# Fitting a Minibinder to a DUF3168 Protein

An arginine sits on a strand of our target, a DUF3168 domain-containing protein from Pseudomonadota, offering a positive charge beside a largely hydrophobic patch.

Target sequence: MTAKLIQNFADELVSTLPTVTVRPALGKDYSLPAAIYSVRNGLRQLYYKDSWGLRTTEFTVTIYSKKYSELQELKGLVVAKFQGLNGSLGDSSISKITITNILDGYDDSLETIHRTTITLNVLD

Starting 82-residue minibinder: DNYLKMSEEDEDELIIILANILFLEKRGESVESDSDMRQLLQMLKDFIRKFGYERIMKVIKENFDPKTIEKLKKFMKENLGQ

Predicted complex (target, then binder):
Amino acid sequence: MTAKLIQNFADELVSTLPTVTVRPALGKDYSLPAAIYSVRNGLRQLYYKDSWGLRTTEFTVTIYSKKYSELQELKGLVVAKFQGLNGSLGDSSISKITITNILDGYDDSLETIHRTTITLNVLD
Amino acid sequence: DNYLKMSEEDEDELIIILANILFLEKRGESVESDSDMRQLLQMLKDFIRKFGYERIMKVIKENFDPKTIEKLKKFMKENLGQ
């Protein structure tokens, strides 16, 4: 995991979703639609997947929208941009981005808010 | 002093904190305007208290380009008195 990779992922996410509030996963109560990203070092996965020190970085992008159709459009944009992306991410060299999970849901405490959580592995 | 030694996990967490600060600054946020930025500042303060300012600066210098290092130095000077 590198600082440049994190910065380039976040910038690409902003570029992919220009009308969406993009934030790191720290707080609550963002203007919707919103996309919240988090980063996890995949060191434990390195011990299982590749004993030779292959590096992976896991990003989680959670998209929220009040409209189901809007959410599905935003999900589609993220999938189209990142699934199978190889060679570079901004000015970072990467081997490949793989989407490993997509989970849809909703929260309806006050009004229905649709949610999708997309898990991405970046092999660099 | 009696600072703790940073693990690889500690270094990764620090890099994530710093990258998130830089992202929010790029979006026009500050400690005054944004509660997430205040949370990130508190996490950075905790790292400095635990590991020492010089060790934090070593991670910064090893992981960011010179222009970004200067931005982070300015951020810390303005918000931490460093």

That arginine, target Arg23, forms salt bridges with binder Glu29, Asp34 and Asp36, while the binder's first helix covers the patch. All structures and binding outcomes here are computed predictions, not measurements. Each variant makes substitutions in the baseline, the best binder so far.

## 1. Positions 16, 26 and 36

Problem: What comes of leucine in place of Ile16, tryptophan in place of Lys26 and threonine in place of Asp36?

Solution: Predicted affinity decreases sharply, leaving no reliable pose. In helix 1, Ile16 touched target Met1 and Val39, and Lys26 paired with target Asp11. Asp36, in helix 2, engaged target Arg23, Gly27 and Tyr30. Removing both charges may be costly.

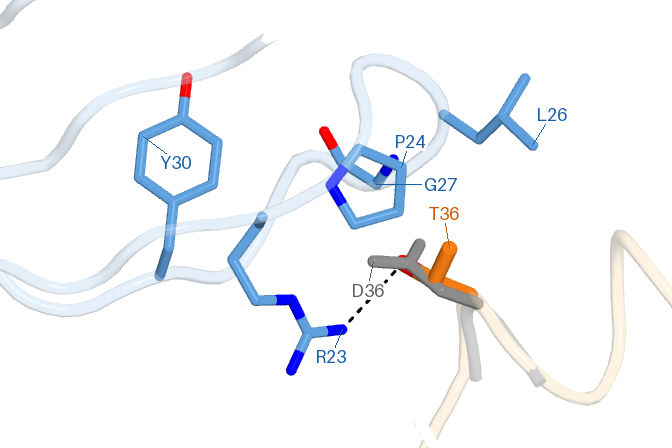
Threonine (orange) in place of Asp36 (gray), near target Arg23 and Tyr30 (blue). These views use one predicted model apiece and draw its polar contacts as dashes; only those that persist from model to model count as bonds in the text.

## 2. Positions 16, 19 and 64

Problem: How about tyrosine in place of Ile16, leucine in place of Ala19 and valine in place of Phe64?

Solution: Computed binding goes down steeply, and placement becomes uncertain. Ala19 lay against target Ile6, and loop residue Phe64 against target Ala3. Larger side chains may crowd helix 1.

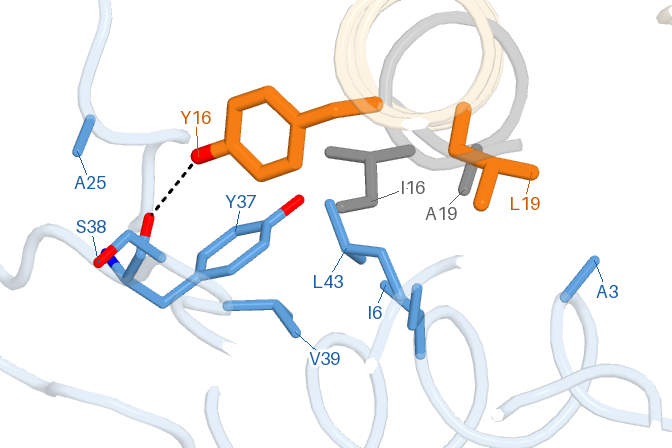
Tyrosine at 16 and leucine at 19, near target Ile6 and Val39.

## 3. Positions 34, 36 and 65

Problem: What follows from glutamate in place of both Asp34 and Asp36, with serine in place of Asp65?

Solution: This is expected to be a far weaker binder, without a dependable pose. Loop residue Asp65 had no steady partner. Glutamate keeps the charge, so its extra length perhaps fits poorly around target Arg23.

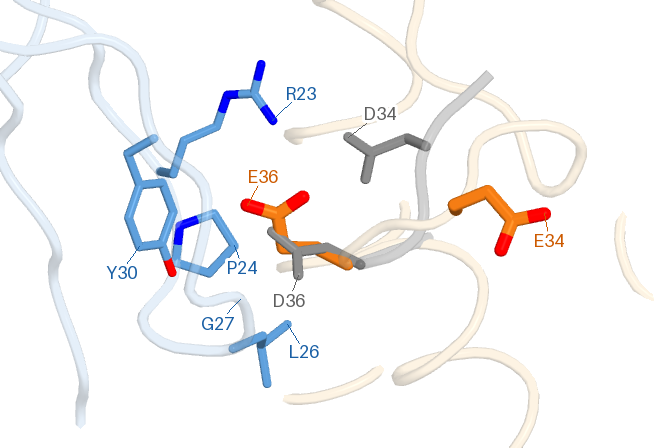
Glutamates at 34 and 36, near target Arg23.

## 4. Positions 19, 23 and 34

Problem: What about phenylalanine in place of Ala19, isoleucine in place of Phe23 and threonine in place of Asp34?

Solution: The combination is predicted to be very harmful, and no clear pose emerges. Phe23 spanned target Ala10, Val14, Val22, Pro24 and Tyr37, probably beyond isoleucine's reach. Threonine cannot keep Asp34's salt bridge.

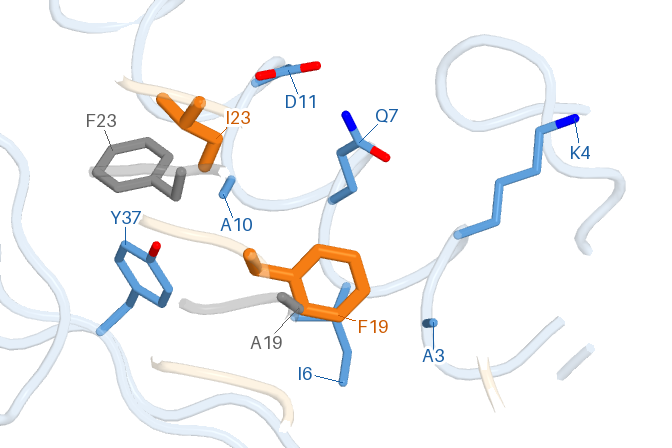
Isoleucine at 23 and phenylalanine at 19, near target Ile6 and Ala10.

## 5. Positions 23, 24 and 40

Problem: How does methionine in place of Phe23 fare, with glutamine in place of Leu24 and phenylalanine in place of Leu40?

Solution: Predicted affinity plunges, with the complex unresolved. Leu24 rested on target Arg23 and Pro24, and Leu40, in helix 2, on target Leu26. Reshaping this hydrophobic face plausibly spoils its fit.

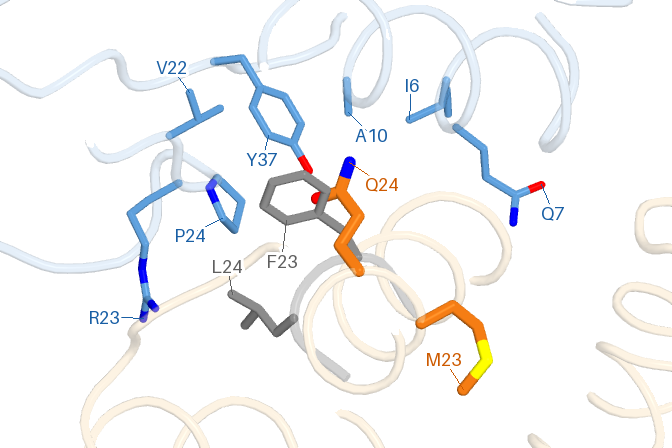
Methionine at 23 and glutamine at 24, overlaid on the baseline pose near target Pro24.

## 6. Positions 24 and 36

Problem: What happens with just glutamine in place of Leu24 and glutamate in place of Asp36?

Solution: The variant is predicted to bind far more weakly and cannot be placed reliably. Added polarity beside target Pro24, a longer acid beside target Arg23, or both could be responsible.

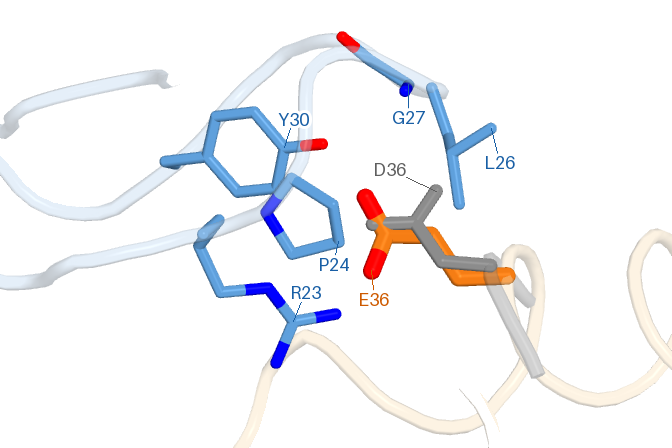
Glutamate at 36, overlaid on the baseline pose near target Arg23.

## 7. Positions 12, 29 and 61

Problem: What about glutamate in place of Asp12, leucine in place of Glu29 and arginine in place of Lys61?

Solution: The set is predicted to be harmless, and the baseline stays. Glu12 keeps the hydrogen bond to target Asn41, while position 61, in helix 3, remains unengaged. Glu29's salt bridge and Asp36's bond to target Gly27 disappear, suggesting that both are dispensable here.

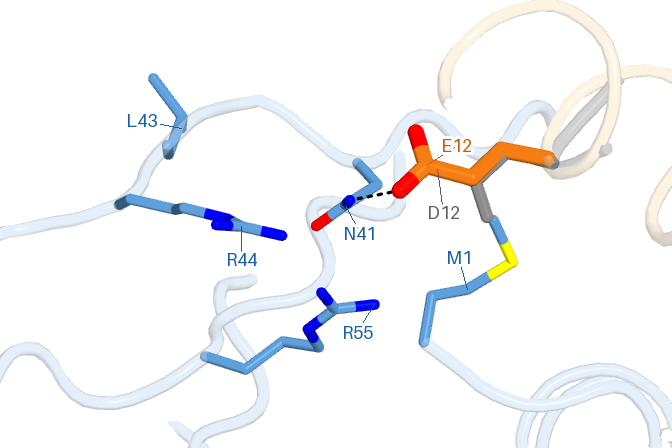
Glutamate at 12, near target Met1 and Asn41.

## 8. Positions 12 and 23

Problem: What comes of serine in place of Asp12 and leucine in place of Phe23?

Solution: Computed binding goes down heavily. Ser12 still hydrogen-bonds to target Asn41 but loses its packing. Leu23 reaches only target Gln7 and Ala10, suggesting that the patch needs a broad ring.

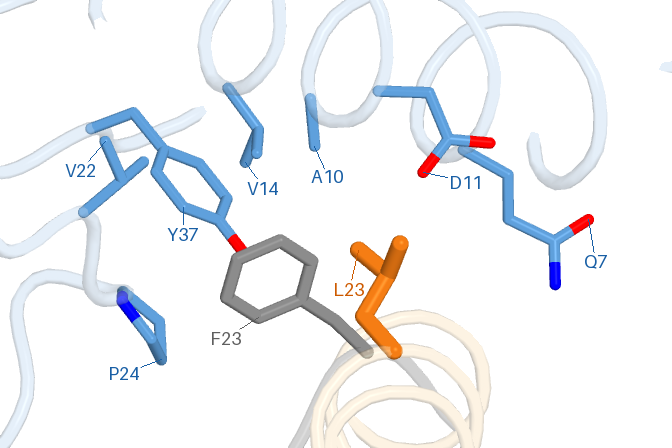
Leucine at 23, near target Gln7, Ala10 and Tyr37.

## 9. Positions 12 and 27

Problem: How about phenylalanine in place of Asp12 and lysine in place of Arg27?

Solution: Predicted affinity increases, making this the baseline. Phe12 trades a hydrogen bond for packing against target Thr2, Val39, Arg40 and Asn41. Lys27 gives up arginine's contact with target Val14, so the ring seems the likelier contributor, though neither substitution is tested alone.

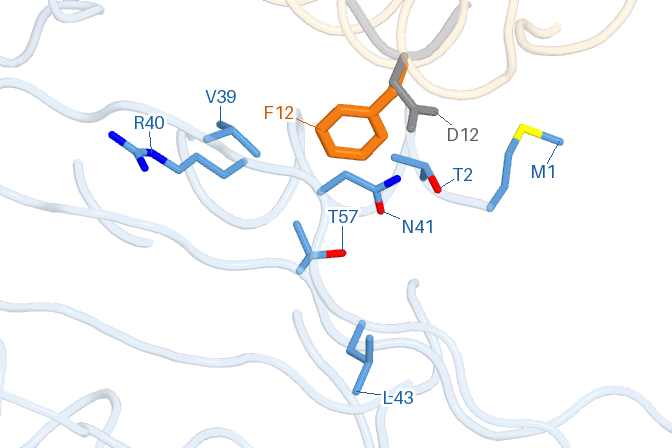
Phenylalanine at 12, near target Thr2, Val39 and Asn41.

## 10. Positions 12 and 39

Problem: What follows from tyrosine in place of Phe12 and arginine in place of Gln39?

Solution: A weaker binder is expected. Arg39, in helix 2, adds a hydrogen bond to target Leu26's backbone, but Tyr12 loses target Val39 and Arg40. Its hydroxyl may displace the ring.

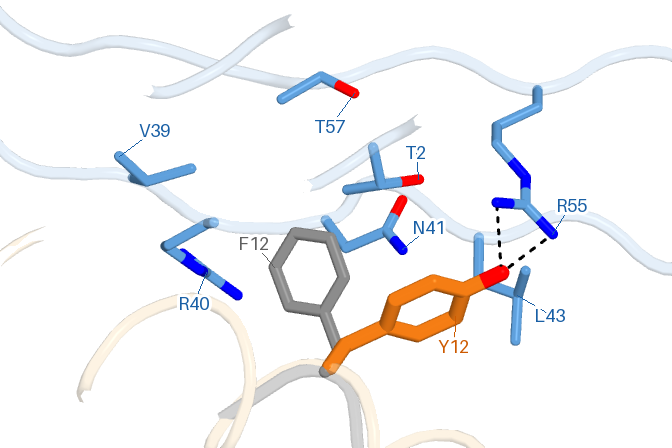
Tyrosine at 12, near target Thr2 and Asn41.

## 11. Positions 19 and 24

Problem: What does tryptophan in place of both Ala19 and Leu24 do?

Solution: Predicted affinity decreases greatly, and no convincing pose remains. Such large rings probably cannot fit where helix 1 meets target Ile6 and Pro24.

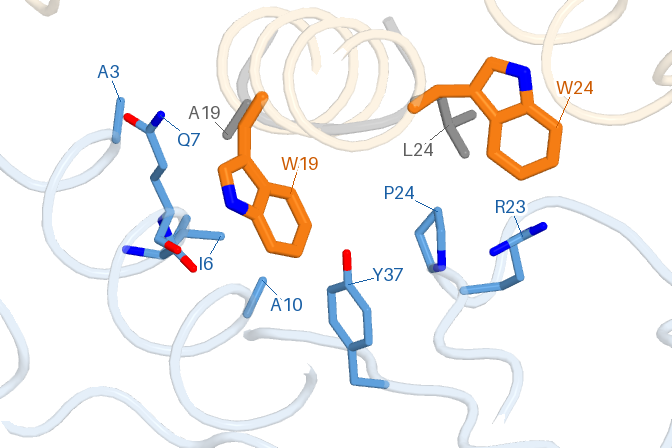
Tryptophans at 19 and 24, near target Ile6 and Pro24.

## 12. Positions 8 and 16

Problem: What about lysine in place of Glu8 and valine in place of Ile16?

Solution: Computed binding holds about level, so neither is kept. Position 8 has no steady partner either way. The shorter Val16 only grazes target Ile6 and Val39, apparently at little cost.

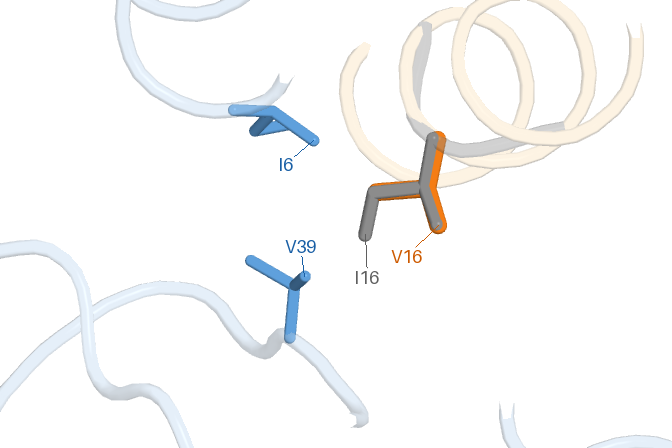
Valine at 16, near target Ile6 and Val39.

## 13. Positions 19, 30 and 67

Problem: How does valine in place of Ala19 fare, with threonine in place of Ser30 and glutamate in place of Lys67?

Solution: This variant is predicted to bind more tightly and becomes the baseline. Val19 keeps target Ile6 and adds Ala3 and Gln7, plausibly filling a small gap. Positions 30 and 67 make no lasting contact, but binder Glu8 gains a salt bridge to target Arg44, so credit is uncertain.

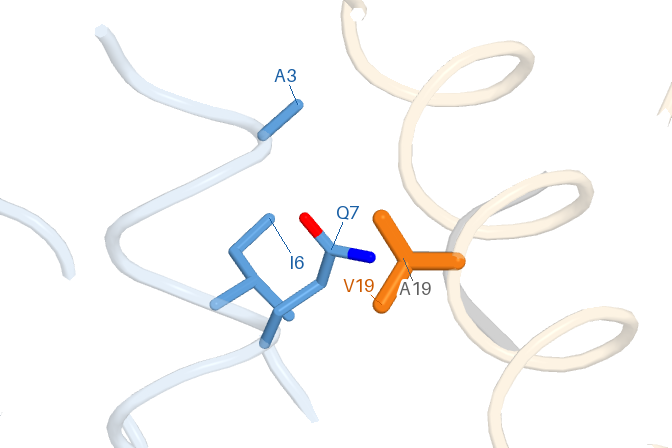
Valine at 19, near target Ala3, Ile6 and Gln7.

## 14. Positions 24, 26 and 27

Problem: What comes of phenylalanine in place of Leu24, isoleucine in place of Lys26 and glutamine in place of Lys27?

Solution: A much weaker binder is expected, with no trustworthy pose. Lys27 only brushed target Val22, so losing Lys26's pairing with target Asp11, or enlarging position 24, probably matters more.

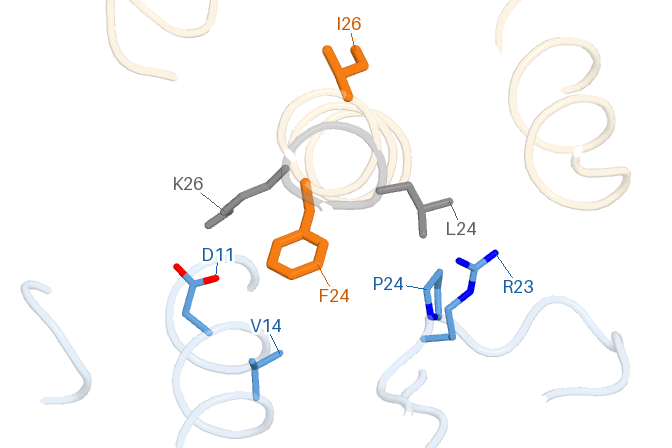
Phenylalanine at 24 and isoleucine at 26, overlaid on the baseline pose near target Asp11 and Pro24.

## 15. Positions 8, 9 and 24

Problem: How about aspartate in place of Glu8, glutamine in place of Glu9 and phenylalanine in place of Leu24?

Solution: Computed binding goes down. Phe24 adds contact with target Leu26, but Asp8 loses target Arg44, and Gln9 no longer skims target Asn41. Binder Asn20 and Glu29 also lose their bonds to target Tyr37 and Arg23, perhaps outweighing the extra packing.

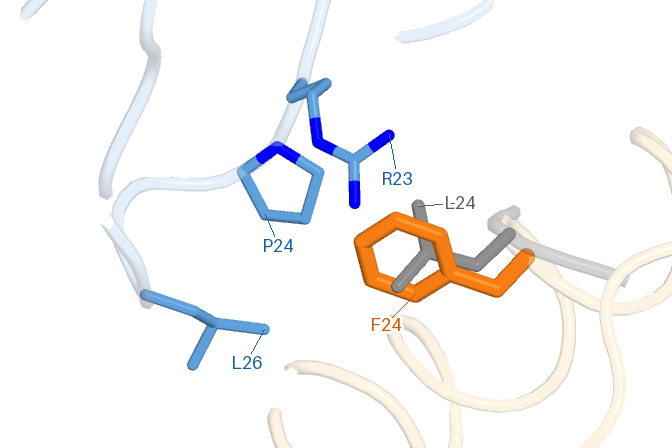
Phenylalanine at 24, near target Arg23, Pro24 and Leu26.

## 16. Positions 27, 29 and 34

Problem: What happens with glutamine in place of Lys27, aspartate in place of Glu29 and glutamate in place of Asp34?

Solution: Predicted affinity falls steeply, leaving the pose in doubt. Both loop acids paired with target Arg23 and keep their charge, again hinting that side-chain length matters.

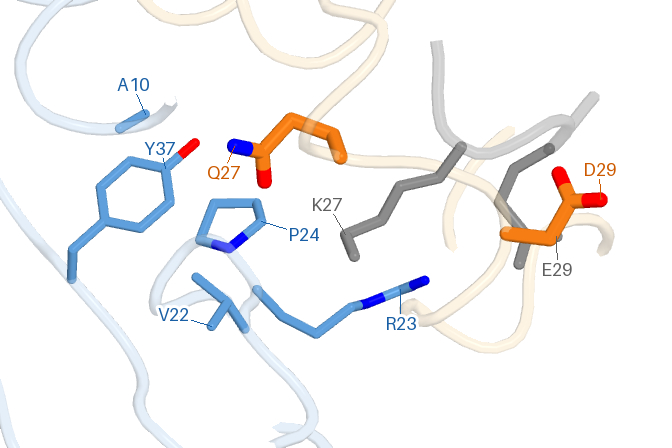
Glutamine at 27 and aspartate at 29, overlaid on the baseline pose near target Val22 and Arg23.

## 17. Positions 8, 26 and 63

Problem: What about methionine in place of Glu8, with arginine in place of both Lys26 and Asn63?

Solution: Together they are predicted to be harmful. Arg26 still pairs with target Asp11, and position 63, in helix 3, remains peripheral. Uncharged Met8 loses the bridge to target Arg44, a possible cause.

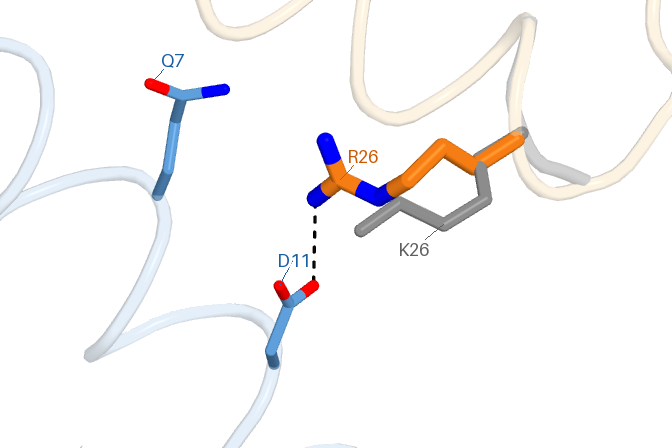
Arginine at 26, near target Gln7 and Asp11.

## 18. Positions 16, 65 and 68

Problem: What follows from valine in place of Ile16, threonine in place of Asp65 and aspartate in place of Thr68?

Solution: Computed binding goes up, and all three are kept. Val16 still meets target Val39, and Thr65 stays unengaged. Position 68, in helix 4, gains a hydrogen bond to target Gln7, a plausible contributor that no variant isolates.

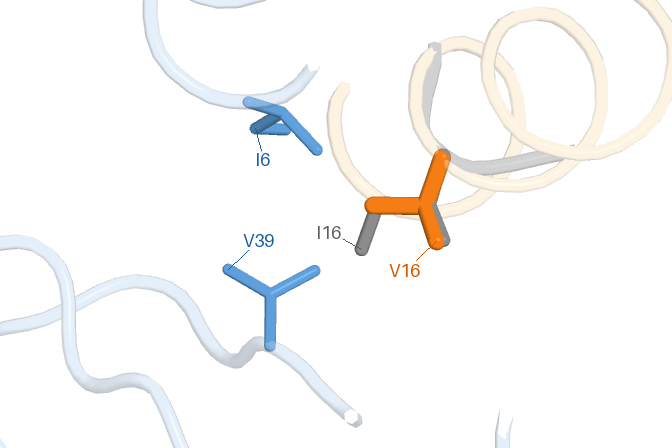
Valine at 16, beside target Ile6 and Val39.

## What this target wants

Variant 18 is the best overall, predicted to bind far more tightly than the starting design, with a confidently modelled interface.

Final sequence: DNYLKMSEEDEFELIVILVNILFLEKKGETVESDSDMRQLLQMLKDFIRKFGYERIMKVIKENFTPEDIEKLKKFMKENLGQ

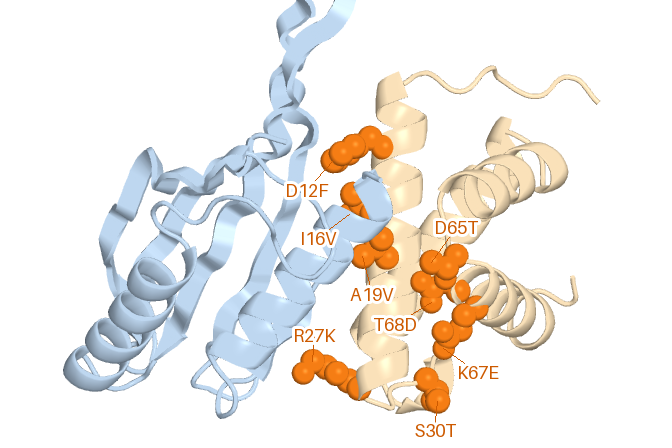
The final complex, with the target pale blue, the binder pale orange and changed side chains as orange spheres.

The predictions favor a hydrophobic face on helix 1: phenylalanines at 12 and 23, compact valines at 16 and 19, and leucine at 24. Around it, binder Asn20 and Asp68 hydrogen-bond to target Tyr37 and Gln7, a positive charge at 26 meets target Asp11, and short aspartates at 34 and 36 hold target Arg23.

Because substitutions come in groups, the cautions are inferences. The predictions disfavor bulk beyond valine at 19, non-aromatic residues at 23, polar or aromatic residues at 24, an uncharged 26, and longer or neutral side chains at 34 and 36.